Mutating a nanobody against a VOC domain-containing protein

A tyrosine on a loop, the only aromatic residue of the site, marked the surface studied here on a VOC domain-containing protein from Actinomycetes. Around it lay a mixture of aliphatic and charged side chains. All structures and binding changes below were computed, and none was confirmed by measurement.

Target sequence: MTPLNLIVLYVADIDSSRNFYAALGLPFTQEKHGAGPIHYSTELPGGAVLELYPRGGSASSRARLGFTVTDLPAAIAALQEVTPGALLRAPADLAYGHVAVVKDPDGNKIELVAA

Starting nanobody: QVQLAESGGGLVQPGGSLRLSCSASGGDLDILEMGWYRQAPGKQRELVASISFRAIPKTNYADSVKGRFTISRDNVEKRVYLEMNNLKPEDTAVYYCNAFDDEGEYWGQGTQVTVSS

This is the structural model for those sequences.
């Protein structure tokens, strides 16, 4: 068994990204390890850690993440409040669930699936 | 703008088989799902089968077609197929290809399937 235990996103603005992902109910802690940069970290359900690091002058991470949410309309509303224009695809009933697509502050497409 | 091209409809006797095909083209195609709906005269359009365009595909079938119809896909070519076996007169309808991407929903022009003796 090889569980995923760490995801790091290098982002343009760690505060904007923290606000976006925190709107899904993820509690972030600000951290700094030695001489490394200040970053945000949260433990996901299941034990994996999601971290948000400054990208500096490099390109932002490109990822497509999916989250299961208990209240899809509420999640969309919360995300749009902190990141106006985040909603890319309104909810639809697909074979794998009731699904919406949003964009994080760096333009990564995020799938939200209703629980 | 995504465009859908359907083929494979026709007239068949009860118990016969047909294979429908649909391809998606145009735009930047981040397809989430493709599938087939049908509409018989005087009835509402209904889902027949759908398949997700993920690494591990998920399918959905209307109860009336389970065990007789099989949906499959070609993820590279952005195609979907519907193999229809043991066709019955109640399967007579216009069959519409349907696709969802990250931003919208798209429909084909429809292909007629007629099952009659």
């Amino acid at each position: 068994m090889t569980p995923l235990n760490l995801i790091v996103l290098y982002v343009a603005d760690i505060d904007s990204s923290r606000n976006f992902y925190a709107a899904l109910g993820l509690p972030f802690t600000q951290e700094k390890h030695g001489a490394g940069p200040i970053h945000y970290s949260t433990e996901l359900p299941g034990g994996a850690v999601l971290e948000l690091y400054p990208r500096g002058g490099s390109a932002s991470s490109r990822a497509r993440l999916g989250f299961t949410v208990t209240d899809l309309p509420a999640a969309i509303a919360a995300l749009q409040e902190v990141t106006p224009g985040a909603l890319l695809r309104a909810p639809a009933d697909l074979a794998y669930g009731h699904v919406a697509v949003v964009k994080d502050p760096d333009g990564n497409k995020i799938e939200l699936v209703a629980a | 703008q995504v465009q859908l091209a359907e083929s494979g409809g026709g007239l068949v006797q009860p118990g016969g088989s047909l294979r429908l095909s649909c391809s998606a083209s145009g735009g930047d195609l981040d397809i989430l799902e493709m599938g087939w709906y049908r509409q018989a005269p005087g009835k509402q359009r209904e889902l027949v089968a759908s398949i997700s365009f993920r690494a591990i595909p998920k399918t959905n079938y209307a109860d009336s077609v389970k065990g007789r119809f099989t949906i499959s896909r070609d993820n590279v070519e952005k195609r979907v197929y519907l193999e229809m076996n043991n066709l019955k007169p109640e399967d007579t309808a216009v069959y519409y290809c349907n696709a969802f991407d990250d931003e919208g929903e798209y429909w084909g022009q429809g292909t007629q399937v007629t099952v009659s003796s």

Numbering runs sequentially along each chain rather than by an antibody scheme. At the start, the nanobody's CDR1 reached target L94, A95 and K109, CDR2 lay against A95 and Y96, and CDR3 spanned L88, R89 and their neighbours. Each mutant was compared with the parent sequence, meaning the best nanobody up to that point.

1. Predicted binding by the D102->S, E105->Q mutant trailed far behind that of the parent sequence, and no reliable pose emerged. In CDR3, D102 had formed salt bridges with target R64 and K109 and packed against V101, whereas E105 only grazed R89. Serine cannot replace that charge pairing, making D102->S the likelier cause, although it was not tested alone.

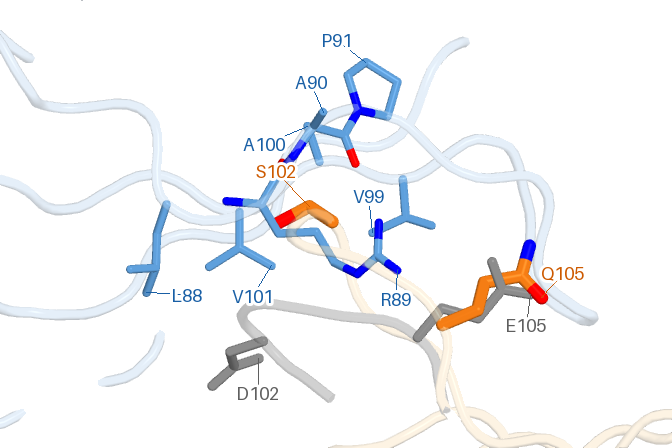
D102->S and E105->Q laid onto the parent's pose near target L88, R89 and V101, with old side chains gray, new ones orange and target residues blue. In every panel, a dashed line is a polar contact in that particular model; the description keeps to bonds found in a majority of the models.

2. The CDR2 pair S50->A and S52->Q seemed to hurt predicted binding. S50 had only brushed target A95, while S52 rested against Y96. Glutamine may have been too long for the space beside the ring, but the mutant could not be placed confidently, so this remained an inference.

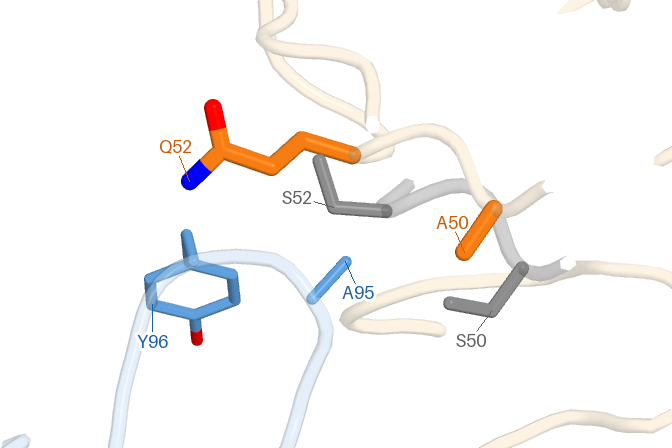
S50->A and S52->Q beside target A95 and Y96.

3. What L32->I with K58->V did to computed binding was improve it, and both mutations were carried forward. The contacts were unchanged: CDR1 residue 32 packed on target L94, and CDR2 residue 58 on A95 and Y96. Valine plausibly covered that mostly nonpolar patch without lysine's charge and flexibility, though the pair could not be separated here.

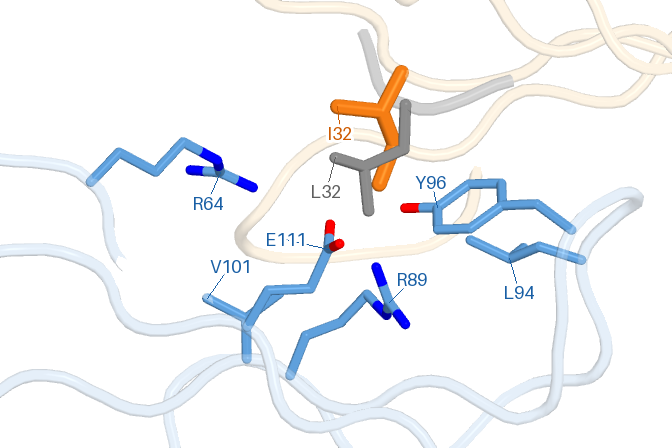
L32->I among target R89, L94, Y96 and V101.

4. Against the parent sequence, E33->L with D102->M was predicted to lose heavily on binding, and it yielded no dependable pose. CDR1 residue E33 had packed on target L94 and A95 and hydrogen-bonded to the A95 backbone. Leucine's side chain cannot make that bond, and methionine cannot form the salt bridges of D102. Either loss could have been responsible.

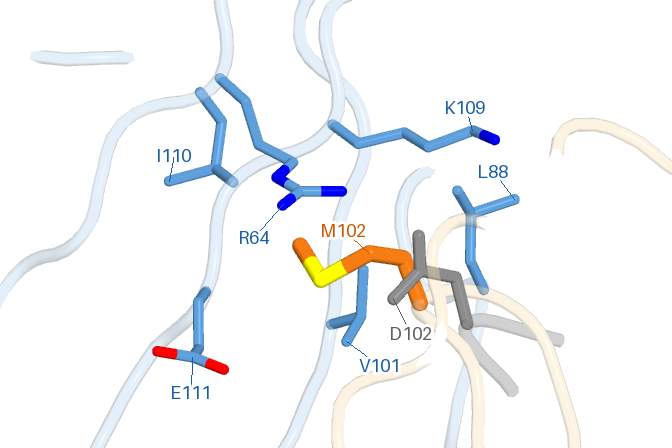
D102->M near target R64, V101 and K109.

5. Modelled binding by the V58->I, G104->I mutant fell short of the parent's. I58 covered target A95 and Y96 as valine had, and CDR3 residue 104 skimmed R89 both before and after. The contacts did not explain the decline, although replacing glycine with a branched residue can strain a loop.

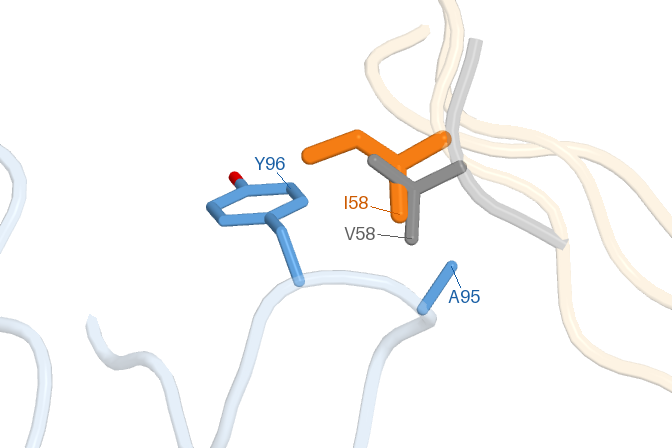
V58->I beside target A95 and Y96.

6. R54->Y, in CDR2, appeared to harm computed binding. In this parent, R54 sat close to the like-charged target R64. Tyrosine removed that repulsion and both packed and hydrogen-bonded with target Y96 and E111. Added contacts thus did not guarantee a better prediction. Perhaps arginine's charge, which had paired with E111 in the starting model, mattered more.

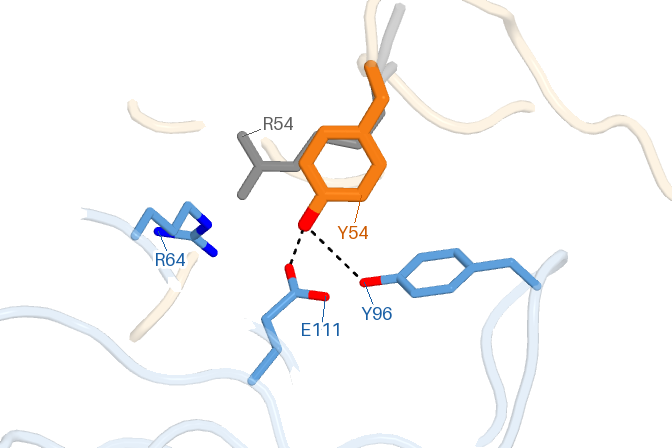
R54->Y among target R64, Y96 and E111.

7. The predicted effect of S50->R with F100->H was to strengthen binding, and both entered the parent sequence. Where serine had hardly reached target A95, R50 packed along L94 and A95 and hydrogen-bonded to the D93 backbone. In CDR3, H100 gave up phenylalanine's contact with target A92, kept those with R89 and L94, and added a hydrogen bond to R89. Each new side chain combined packing with a polar bond, so either could have contributed.

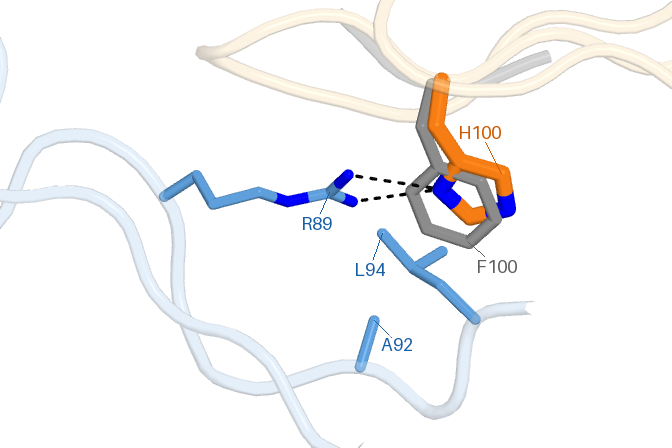
F100->H against target R89, A92 and L94.

8. Set against the new parent, R54->S with H100->K was a large predicted loss for binding. R54, here packed on target Y96 and salt-bridged to E111, gave way to a serine with no lasting contact. K100 still touched target L94 but no longer engaged R89, whose positive charge probably suited lysine poorly. Nanobody E33 also lost its packing on target A95.

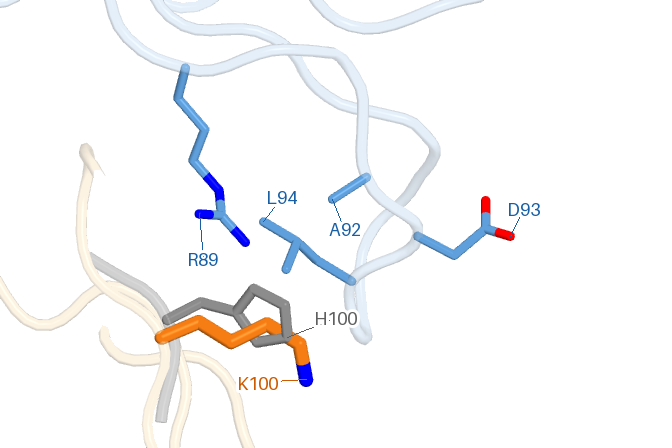
H100->K near target R89, A92 and L94.

9. Computed binding by the E103->D mutant lagged behind that of the parent sequence. In CDR3, E103 had packed on target L88, but aspartate, one methylene shorter, only grazed L88 and R89. Because the charge was unchanged, reach appeared to be what this position needed.

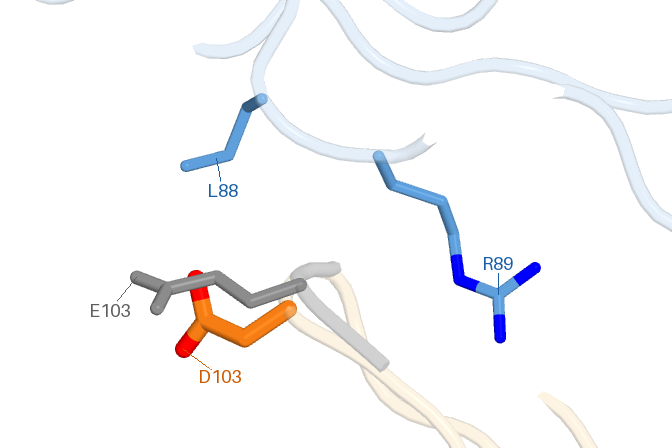
E103->D beside target L88 and R89.

10. S52->L with V58->A seemed to hurt predicted binding severely. L52 kept serine's contact with target Y96 and extended to A95, but A58 no longer held either residue. The loss of valine's packing offered one explanation, and crowding by leucine remained another.

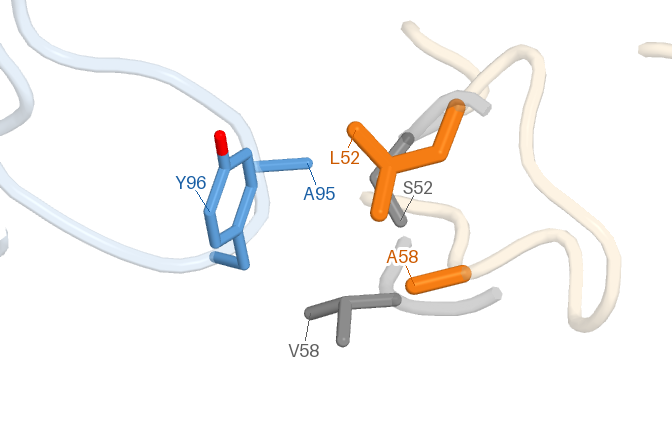
S52->L and V58->A beside target A95 and Y96.

11. What the reversion I32->L did to modelled binding was improve it, so it was kept. Both isomers packed on target L94, and nanobody E33 actually lost its packing on A95, so the contacts did not account for the gain. Leucine's shape may simply have fitted better. In hindsight, this suggested that K58->V drove the gain in mutant 3, although the background had since changed.

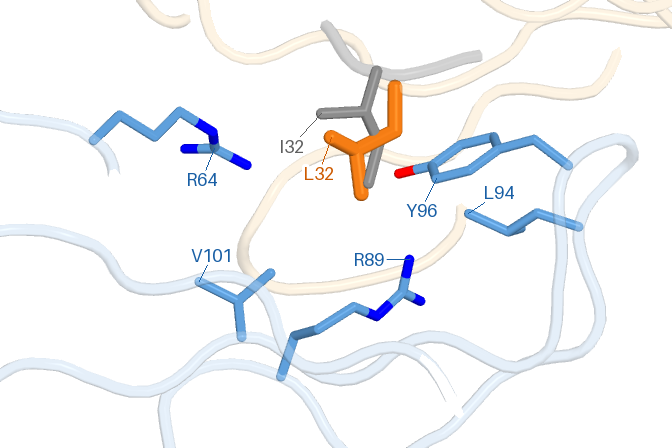
I32->L among target R89, L94, Y96 and V101.

12. Against the parent sequence, L32->M with E105->W lost by a wide margin on predicted binding. The pose shifted: M32 left target L94 and only brushed R89, while W105 found no stable partner. Nanobody D30 gained bonds to target R64, and I31 met L88. Meanwhile, CDR3 lost the packing of H100 on target L94, the backbone bond from D101 to R89 and the salt bridge from D102 to R64. The new contacts apparently did not compensate.

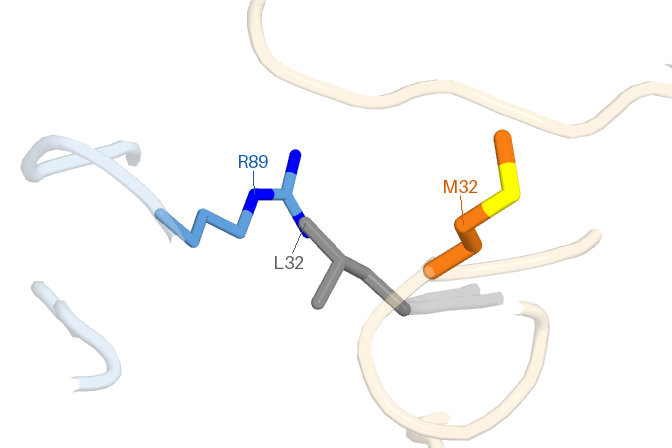
L32->M near target R89, with the parent laid onto the mutant's pose.

13. Predicted binding by the A55->G mutant fell far below the parent's, with no trustworthy pose. A55 had made no persistent contact with the target, so interface contacts could not explain this. Glycine may have loosened the CDR2 loop that presented S52, R54 and V58.

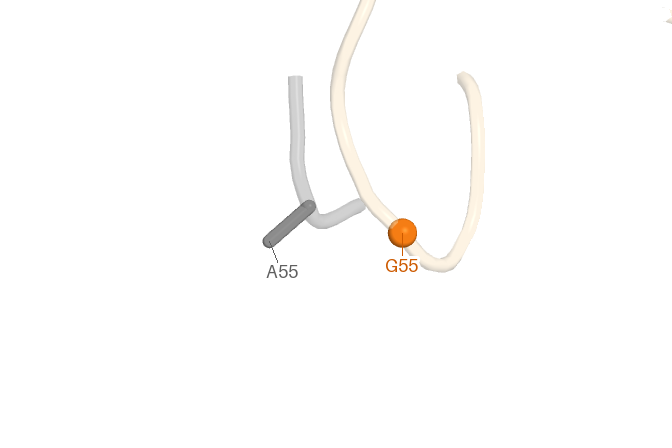
A55->G laid onto the parent's pose, with no target residue close enough to be drawn.

14. E33->N with R50->S appeared very damaging to computed binding, and the placement became uncertain. The original side chains had packed on target L94 and hydrogen-bonded to the backbone, E33 at A95 and R50 at D93. Both replacements were shorter and probably could not reach as far. Earlier parents had held a pose with S50, which cast suspicion on N33 without isolating it.

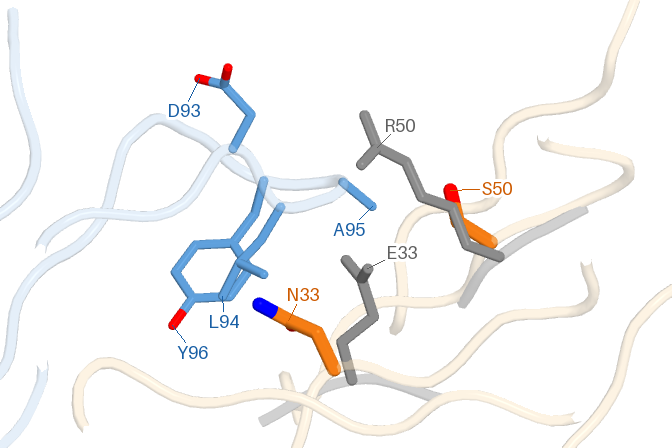
E33->N and R50->S laid onto the parent's pose beside target D93, L94, A95 and Y96.

15. The modelled effect of L32->D with V58->T was to reduce binding. T58 kept valine's contacts with target A95 and Y96. D32 still touched target L94 and gained a salt bridge with R89, plus packing and a hydrogen bond with Y96, but it lay near the like-charged E111. Nanobody R54 gained a hydrogen bond to target Y96, while H100 lost its bond to R89. Placing polar groups against nonpolar surface may have cost more than the new bonds repaid.

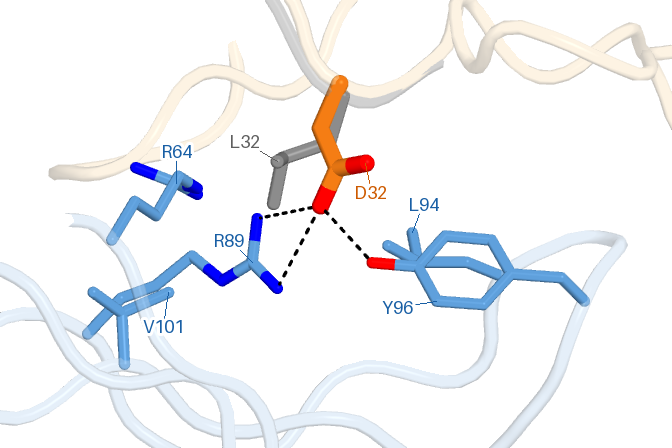
L32->D among target R89, L94 and Y96.

16. Against the parent sequence, E33->Q likely tied on predicted binding, and the parent was retained. Glutamine preserved both the packing on target L94 and the hydrogen bond to the A95 backbone. Length and hydrogen-bonding ability therefore seemed to matter more here than charge.

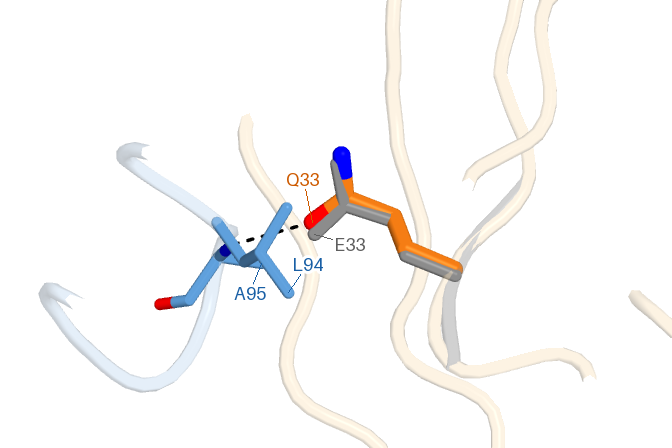
E33->Q beside target L94 and A95.

The best design overall was mutant 11, which differed from the start by S50->R, K58->V and F100->H. It was predicted to bind far better than the starting nanobody, and its interface was modelled with moderate confidence.

Final nanobody: QVQLAESGGGLVQPGGSLRLSCSASGGDLDILEMGWYRQAPGKQRELVARISFRAIPVTNYADSVKGRFTISRDNVEKRVYLEMNNLKPEDTAVYYCNAHDDEGEYWGQGTQVTVSS

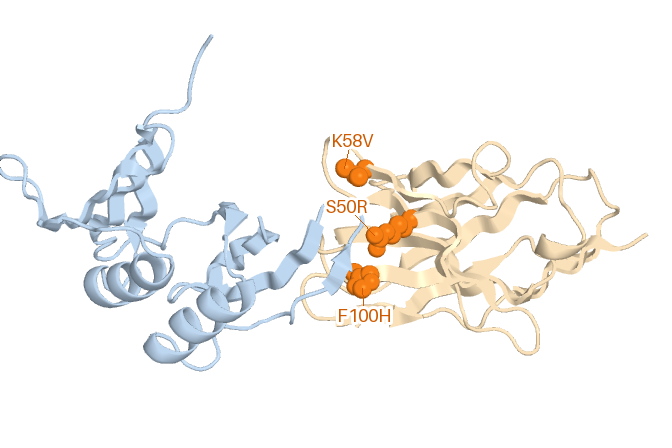
The final complex, with the target pale blue, the nanobody pale orange and side chains that differ from the start as orange spheres.

Along the target's D93 to Y96 stretch, the predictions favored nonpolar packing combined with hydrogen bonds to the backbone. In the nanobody, that meant leucine at 32 against L94, valine at 58 against A95 and Y96, glutamate or glutamine at 33, and arginine at 50. A small serine at 52 and an arginine at 54 completed the contact with target Y96.

Elsewhere on the site, the favored design paired nanobody D102 with target R64 and K109, and D30 with K109. It engaged target R89 through H100 and the D101 backbone, and reached L88 with the full length of E103. Support for several of these choices came only from paired mutations, and D30 and D101 were never varied.

The clearest changes to avoid, each predicted to weaken binding on its own, were glycine at 55, aspartate at 103 and tyrosine at 54. The double mutants also argued against removing the charge at 102, shortening 33 or 58, enlarging 52, and placing aspartate at 32 or lysine at 100.